# Substitutions in a nanobody against an Aeromonas RelE/ParE family toxin

The surface covered by the nanobody combined a strand near the target's N-terminus with neighbouring helices, where acidic side chains lay beside hydrophobic ones. The target was a RelE/ParE family toxin from a type II toxin-antitoxin system of Aeromonas, possibly a single domain of it. All structures and changes in binding were computed, and none was measured.

Target sequence: MYSINFTQAADDCLNEIASFNTHRLGKEGAWDLADSLVDDIMVTLSEQPLMYPICSQLADYGLGYRERVDDRGFRVIFLVSGDRVDVLLILHQRQSIQDALVRHLLAYR

Starting nanobody (VHH, 114 residues): QVQLVESGGGLVQAGGSLRLSCAASGSIDNFIELGWYRQAPGKQRELVAAISYLGRLNYADSVKGRFTLSRDNAKNTVYLQMNSLKPEDTAVYYCNVRRAVDYWGQGTQVTVSS

Predicted structure:
Amino acid sequence: MYSINFTQAADDCLNEIASFNTHRLGKEGAWDLADSLVDDIMVTLSEQPLMYPICSQLADYGLGYRERVDDRGFRVIFLVSGDRVDVLLILHQRQSIQDALVRHLLAYR
Amino acid sequence: QVQLVESGGGLVQAGGSLRLSCAASGSIDNFIELGWYRQAPGKQRELVAAISYLGRLNYADSVKGRFTLSRDNAKNTVYLQMNSLKPEDTAVYYCNVRRAVDYWGQGTQVTVSS
């Protein structure tokens, strides 16, 4: 079993997902969605995280992050190191990984 | 593997208070849910109080307003403050950390006398 660690950027993504969906789902529904994403990520990535493909967009920068898209259209970007998984980003599939990196991890000058 | 050790149980008169502690052998920062369950003799284990990763609290209806779950991440410790105790609160109380697999303590006995 792999240990799962949510980075600050991943936490920020979860809060964004809850905030964005509050209008449509209500406050409780948005929390249910975000909690369900944590549950799904913990369960699925703790088992066989190396079965998921390398994220091609990050591979162009020499980064070995992997990606998983769930049946609801949420994309999880993560890195596997030994028996540890670090979750970098959690995005809806329509969101640009590059834009999310700028927003959560990188600053443009 | 996380090991959980409960403490703070004991015998108390109805209306009294107890504070349960659960010390974890390692980090409890990453979880699906963590908190407390209890089991009385001949009954199924039931949720008492839990908190989700994002901070959503869930209390059993029978303990709302009387019990408070809290945690100290620096000490890897989860607490259950139990006030206004009733005889029906008598049970073995178990600490739980839920990830892909559930981790359980061995339990601490709470006995509330009338």

Residues were numbered sequentially along each chain, not by an antibody scheme. Initially, the binder's CDR1 lay against the target's strand and its D39 and M42. CDR2 met the helices from target D11 to V38, and CDR3 reached target M1 and D39. Each design was made from the running best and compared with it.

## Design 1: L54V

L54V on the target was a probable impairment, and a large one. In CDR2, the binder's leucine had rested against target L14, W31 and A34, whereas valine kept only W31. Being a carbon shorter, it presumably could not reach across this hydrophobic patch.

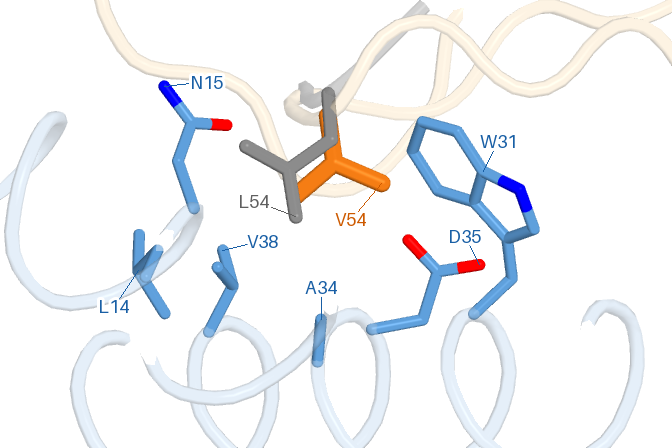
L54V near target L14, W31 and A34, with the old side chain in gray, the new one in orange and target residues in blue. Only one of the repeated predictions is pictured each time, with dashes for its possible hydrogen bonds; a bond that most other predictions lack is treated as absent in the text.

## Design 2: A100V

The predicted grip of the A100V variant on the target loosened greatly. The CDR3 alanine had only grazed target M1, M42, V43 and S46, and with valine the binder could not be placed reliably. Those light contacts may have marked a tight space with little room for branching.

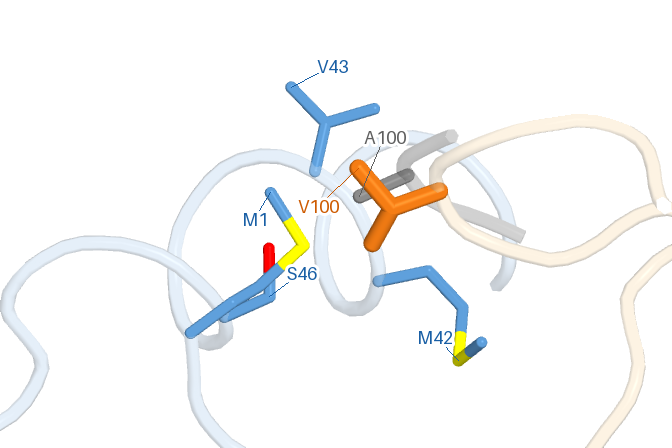
A100V near target M1, M42, V43 and S46.

## Design 3: N30I

With N30I, predicted affinity was sharply diminished versus the running best. The CDR1 asparagine had lain against target I4 and formed hydrogen bonds to target N5 and the F6 backbone. No dependable complex emerged with isoleucine, whose side chain cannot make such bonds, suggesting that the strand favored a polar partner.

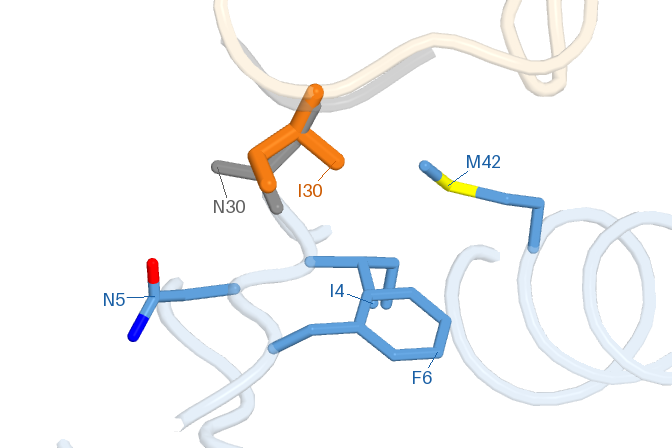
N30I near target I4, N5, F6 and M42.

## Design 4: F31Y

F31Y was likely, relative to the running best, detrimental to binding the target. Phenylalanine and tyrosine at this CDR1 position both brushed target V38 and M42, so the contacts did not explain the cost of the added hydroxyl.

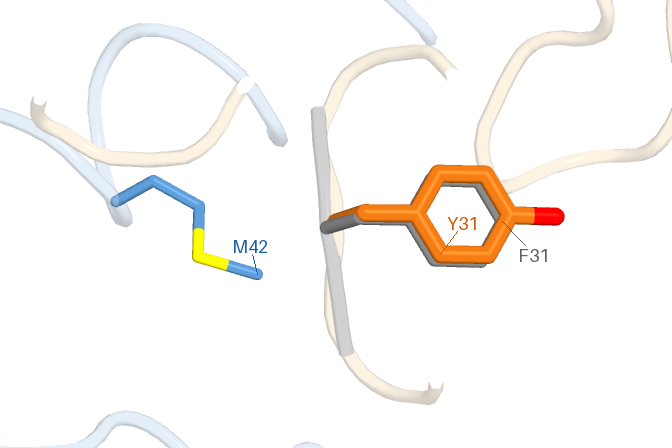
F31Y near target M42.

## Design 5: L54Y

Against the target, the L54Y form was predicted to perform far worse than the running best. Leucine's fit against target L14, W31 and A34 gave way to an uncertain binding mode. Since valine had also fared badly, the patch appeared sensitive to shape, with a large, rigid ring no substitute for leucine.

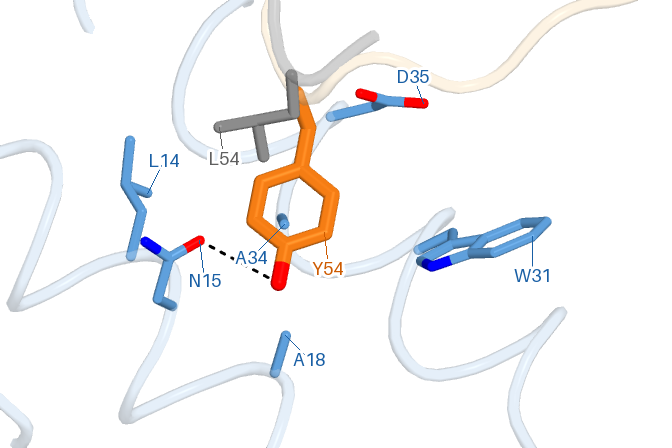
L54Y near target L14, W31, A34 and D35.

## Design 6: S52P

When the binder was modified through S52P, its computed affinity for the target fell steeply. The CDR2 serine had formed a hydrogen bond to target D35, and the proline variant found no well-defined position on the target. Proline cannot donate a hydrogen bond and restricts the backbone, so it may also have distorted the loop.

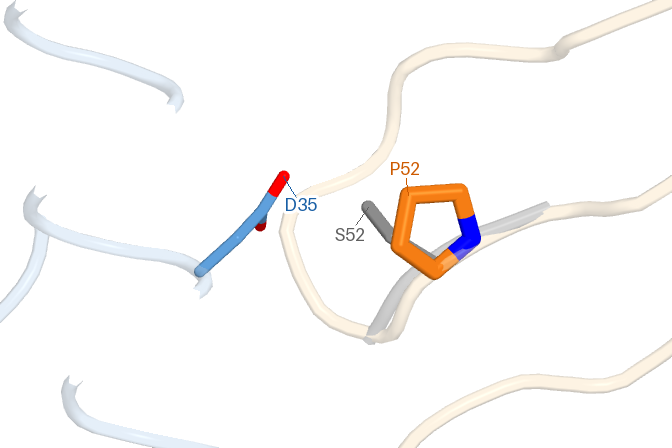
S52P near target D35, with the variant laid onto the earlier design's pose.

## Design 7: L34M

L34M was a probable major impairment of binding. The binder's L34, in CDR1, had no persistent contact with the target, yet methionine left the complex poorly defined. Contacts offered no explanation, although this position usually faces into a nanobody's core and may have supported the loops.

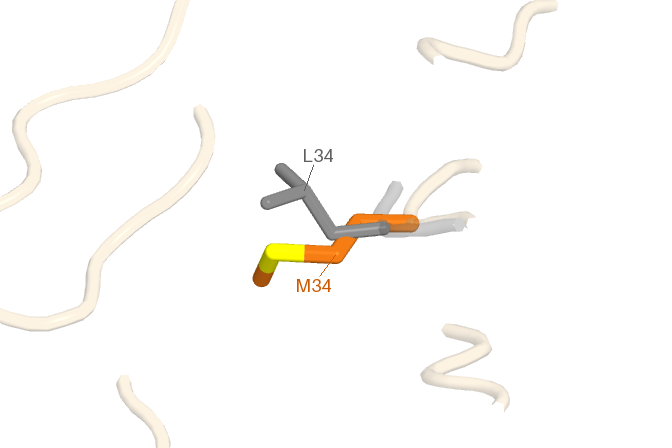
L34M, with no target residue close enough to be drawn.

## Design 8: Y53H

The modelled grip of the Y53H variant tightened, and it became the running best. Like tyrosine, the CDR2 histidine lay against target F6, D11 and V38 and formed a hydrogen bond to D11. Next to it, binder L54 gained contact with target D11 and lost A34. The smaller ring may have let the loop settle more comfortably, but the largely unchanged contacts did not establish why it helped.

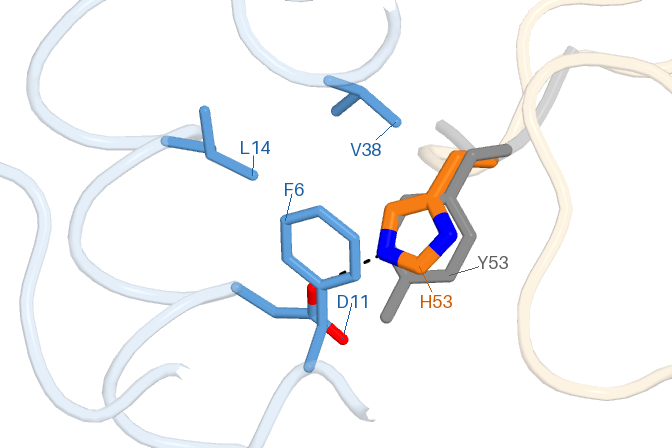
Y53H near target F6, D11, L14 and V38.

## Design 9: A100I

A100I left the expected affinity far below that of the running best. Isoleucine pressed against target M1 and S46, which alanine had only skimmed, but no longer touched M42 or V43. Packing was also lost between binder N30 and target N5, binder H53 and target D11, and binder V101 and target M1. Together with A100V, this suggested that bulk here pushed the binder out of place.

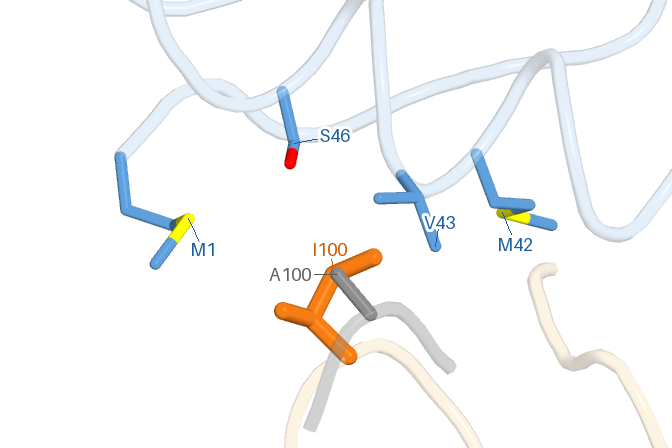
A100I near target M1, M42, V43 and S46.

## Design 10: N30T

Relative to the running best, N30T was likely to weaken binding. Threonine retained the hydrogen bonds to target N5 and the F6 backbone, and it exchanged contact with target I4 for packing against F6 and M42. Hydrogen bonding alone was therefore apparently insufficient. Like isoleucine, threonine branches close to the backbone and may have fitted the strand less well than asparagine.

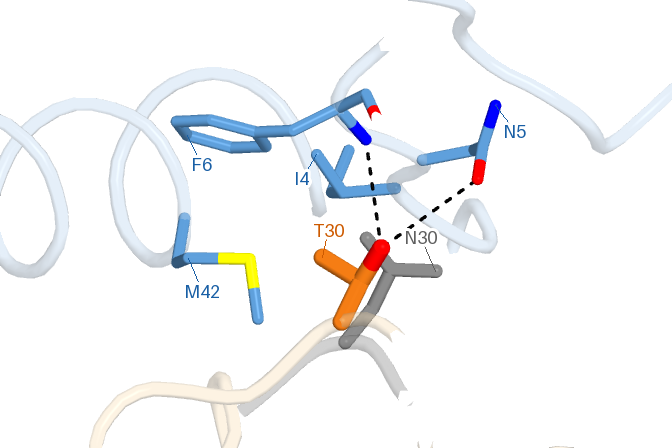
N30T near target I4, N5, F6 and M42.

## Design 11: L54Q

The L54Q form was computed to bind much more poorly than the running best. Glutamine kept leucine's contacts with target L14 and W31 and added a hydrogen bond to target N15, but both it and binder H53 ceased to pack against target D11. The new bond seemingly did not repay the cost of placing an amide on a hydrophobic patch.

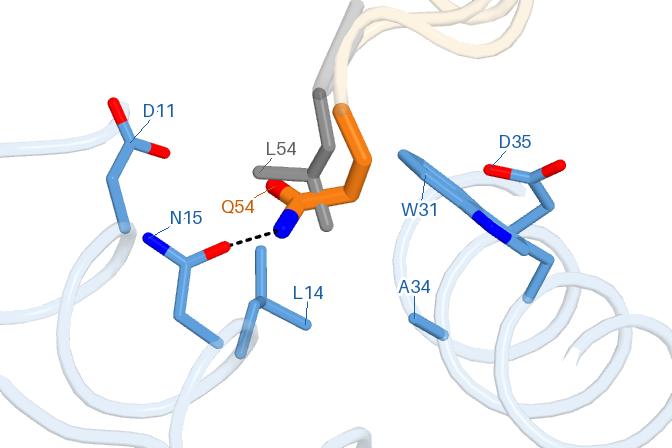
L54Q near target D11, L14, N15 and W31.

## Design 12: R98N

Through R98N, the binder's predicted affinity dropped markedly. The CDR3 arginine had formed a salt bridge with target D39, and with the shorter, neutral asparagine no trustworthy arrangement was found. Loss of positive charge beside an acidic helix was a plausible cause, as was a change in the loop's shape.

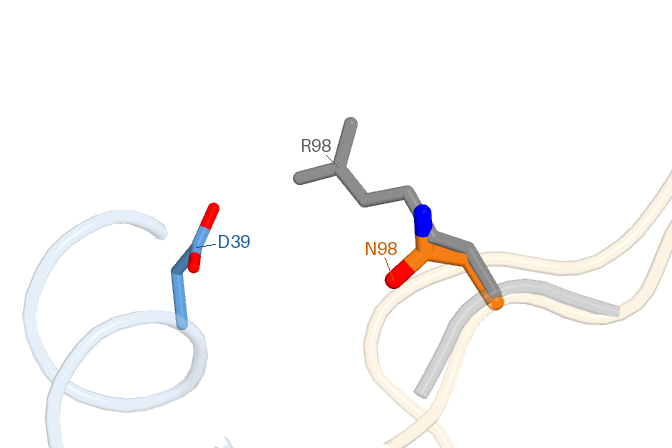
R98N near target D39, with the variant laid onto the earlier design's pose.

## Design 13: R99L

R99L probably impaired binding to the target. This CDR3 arginine had rested on target M42, which leucine met only lightly. Arginine's long aliphatic stem may have covered the methionine better, and its charge may have suited the acidic surroundings.

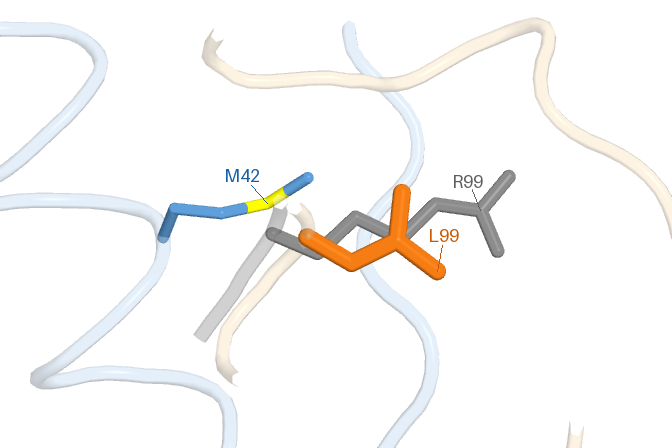
R99L near target M42.

## Design 14: S52K

The S52K variant was predicted to grip the target more tightly and became the running best, carrying Y53H with it. Serine's hydrogen bond to target D35 was replaced by lysine lying against that residue, without a salt bridge. Binder L54 gained target A34 and V38, while both H53 and L54 lost packing against target D11. The gain may have come from this reseating of leucine or from added positive charge near the acidic helix. Serine's hydrogen bond was evidently dispensable, which pointed to backbone restriction as proline's likelier problem.

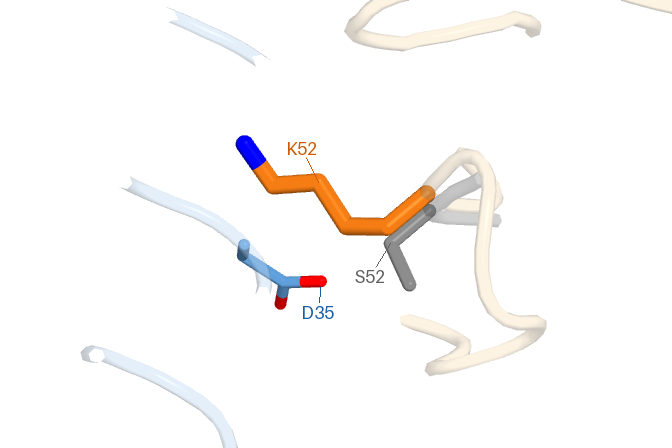
S52K near target D35.

## Design 15: N30V

With N30V, computed affinity was diminished versus the running best. Valine lay against target N5, F6 and M42 but lacked asparagine's hydrogen bonds and its contact with target I4. Binder H53 lost target F6, while binder K52 gained a salt bridge to target D39 that did not make up the deficit. The result again suggested that the strand preferred an amide to a branched side chain.

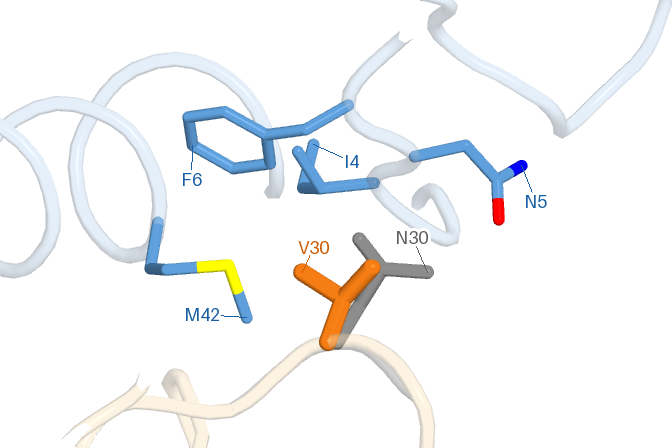
N30V near target I4, N5, F6 and M42.

## Design 16: R99M

R99M was likely detrimental to binding relative to the running best. Methionine, like leucine, made only glancing contact with target M42, although binder H53 regained packing against target D11. A flexible hydrophobic chain thus did not replace arginine, consistent with a role for its full length or its charge.

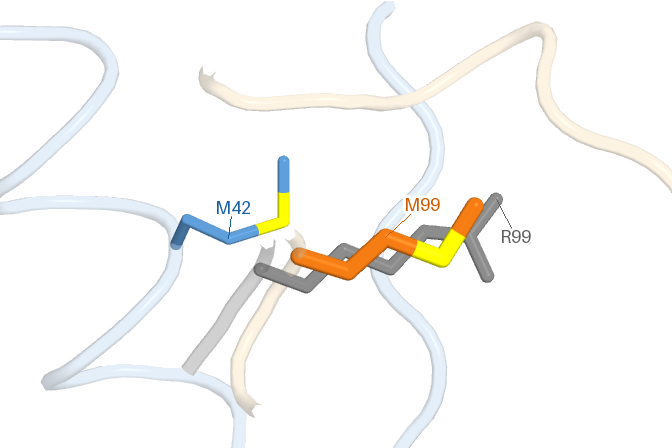
R99M near target M42.

## The resulting nanobody

The best design overall combined Y53H and S52K. It was predicted to bind far better than the starting nanobody, and its interface was modelled with confidence.

Final sequence: QVQLVESGGGLVQAGGSLRLSCAASGSIDNFIELGWYRQAPGKQRELVAAIKHLGRLNYADSVKGRFTLSRDNAKNTVYLQMNSLKPEDTAVYYCNVRRAVDYWGQGTQVTVSS

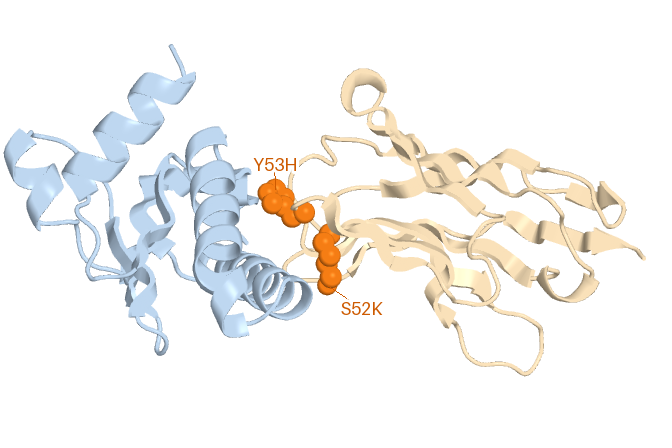
The whole final complex, with the target in pale blue, the binder in pale orange and the side chains that differ from the start as orange spheres.

## What the target wants from a binder

The predictions favored a CDR2 that matched both the hydrophobic and the acidic parts of the helices. Binder position 54 called for leucine, finally seated on target L14, A34 and V38, over shorter, aromatic or polar alternatives. Position 53 favored histidine, which lay against target F6 and V38 and formed a hydrogen bond to D11, and position 52 favored lysine beside target D35. Binder R56, never varied, rested on target W31 and formed salt bridges with D32 and D35.

In CDR1, the predictions favored asparagine at 30 for hydrogen bonding to the target's strand, phenylalanine at 31 and leucine at 34. In CDR3, they favored arginine at 99 against target M42 and a small alanine at 100. Arginine was also preferred at 98, although its salt bridge to target D39 was not among the final model's contacts. Binder I32, against target D39 and M42, and binder V101, against target M1, completed the interface but were untested.

The changes to avoid, by these predictions, were branched side chains at binder positions 30 and 100, proline at 52, the tested departures from leucine at 54, and neutral replacements for the CDR3 arginines. Even the conservative F31Y and L34M were disfavored, so little or no contact with the target did not make a position safe to change.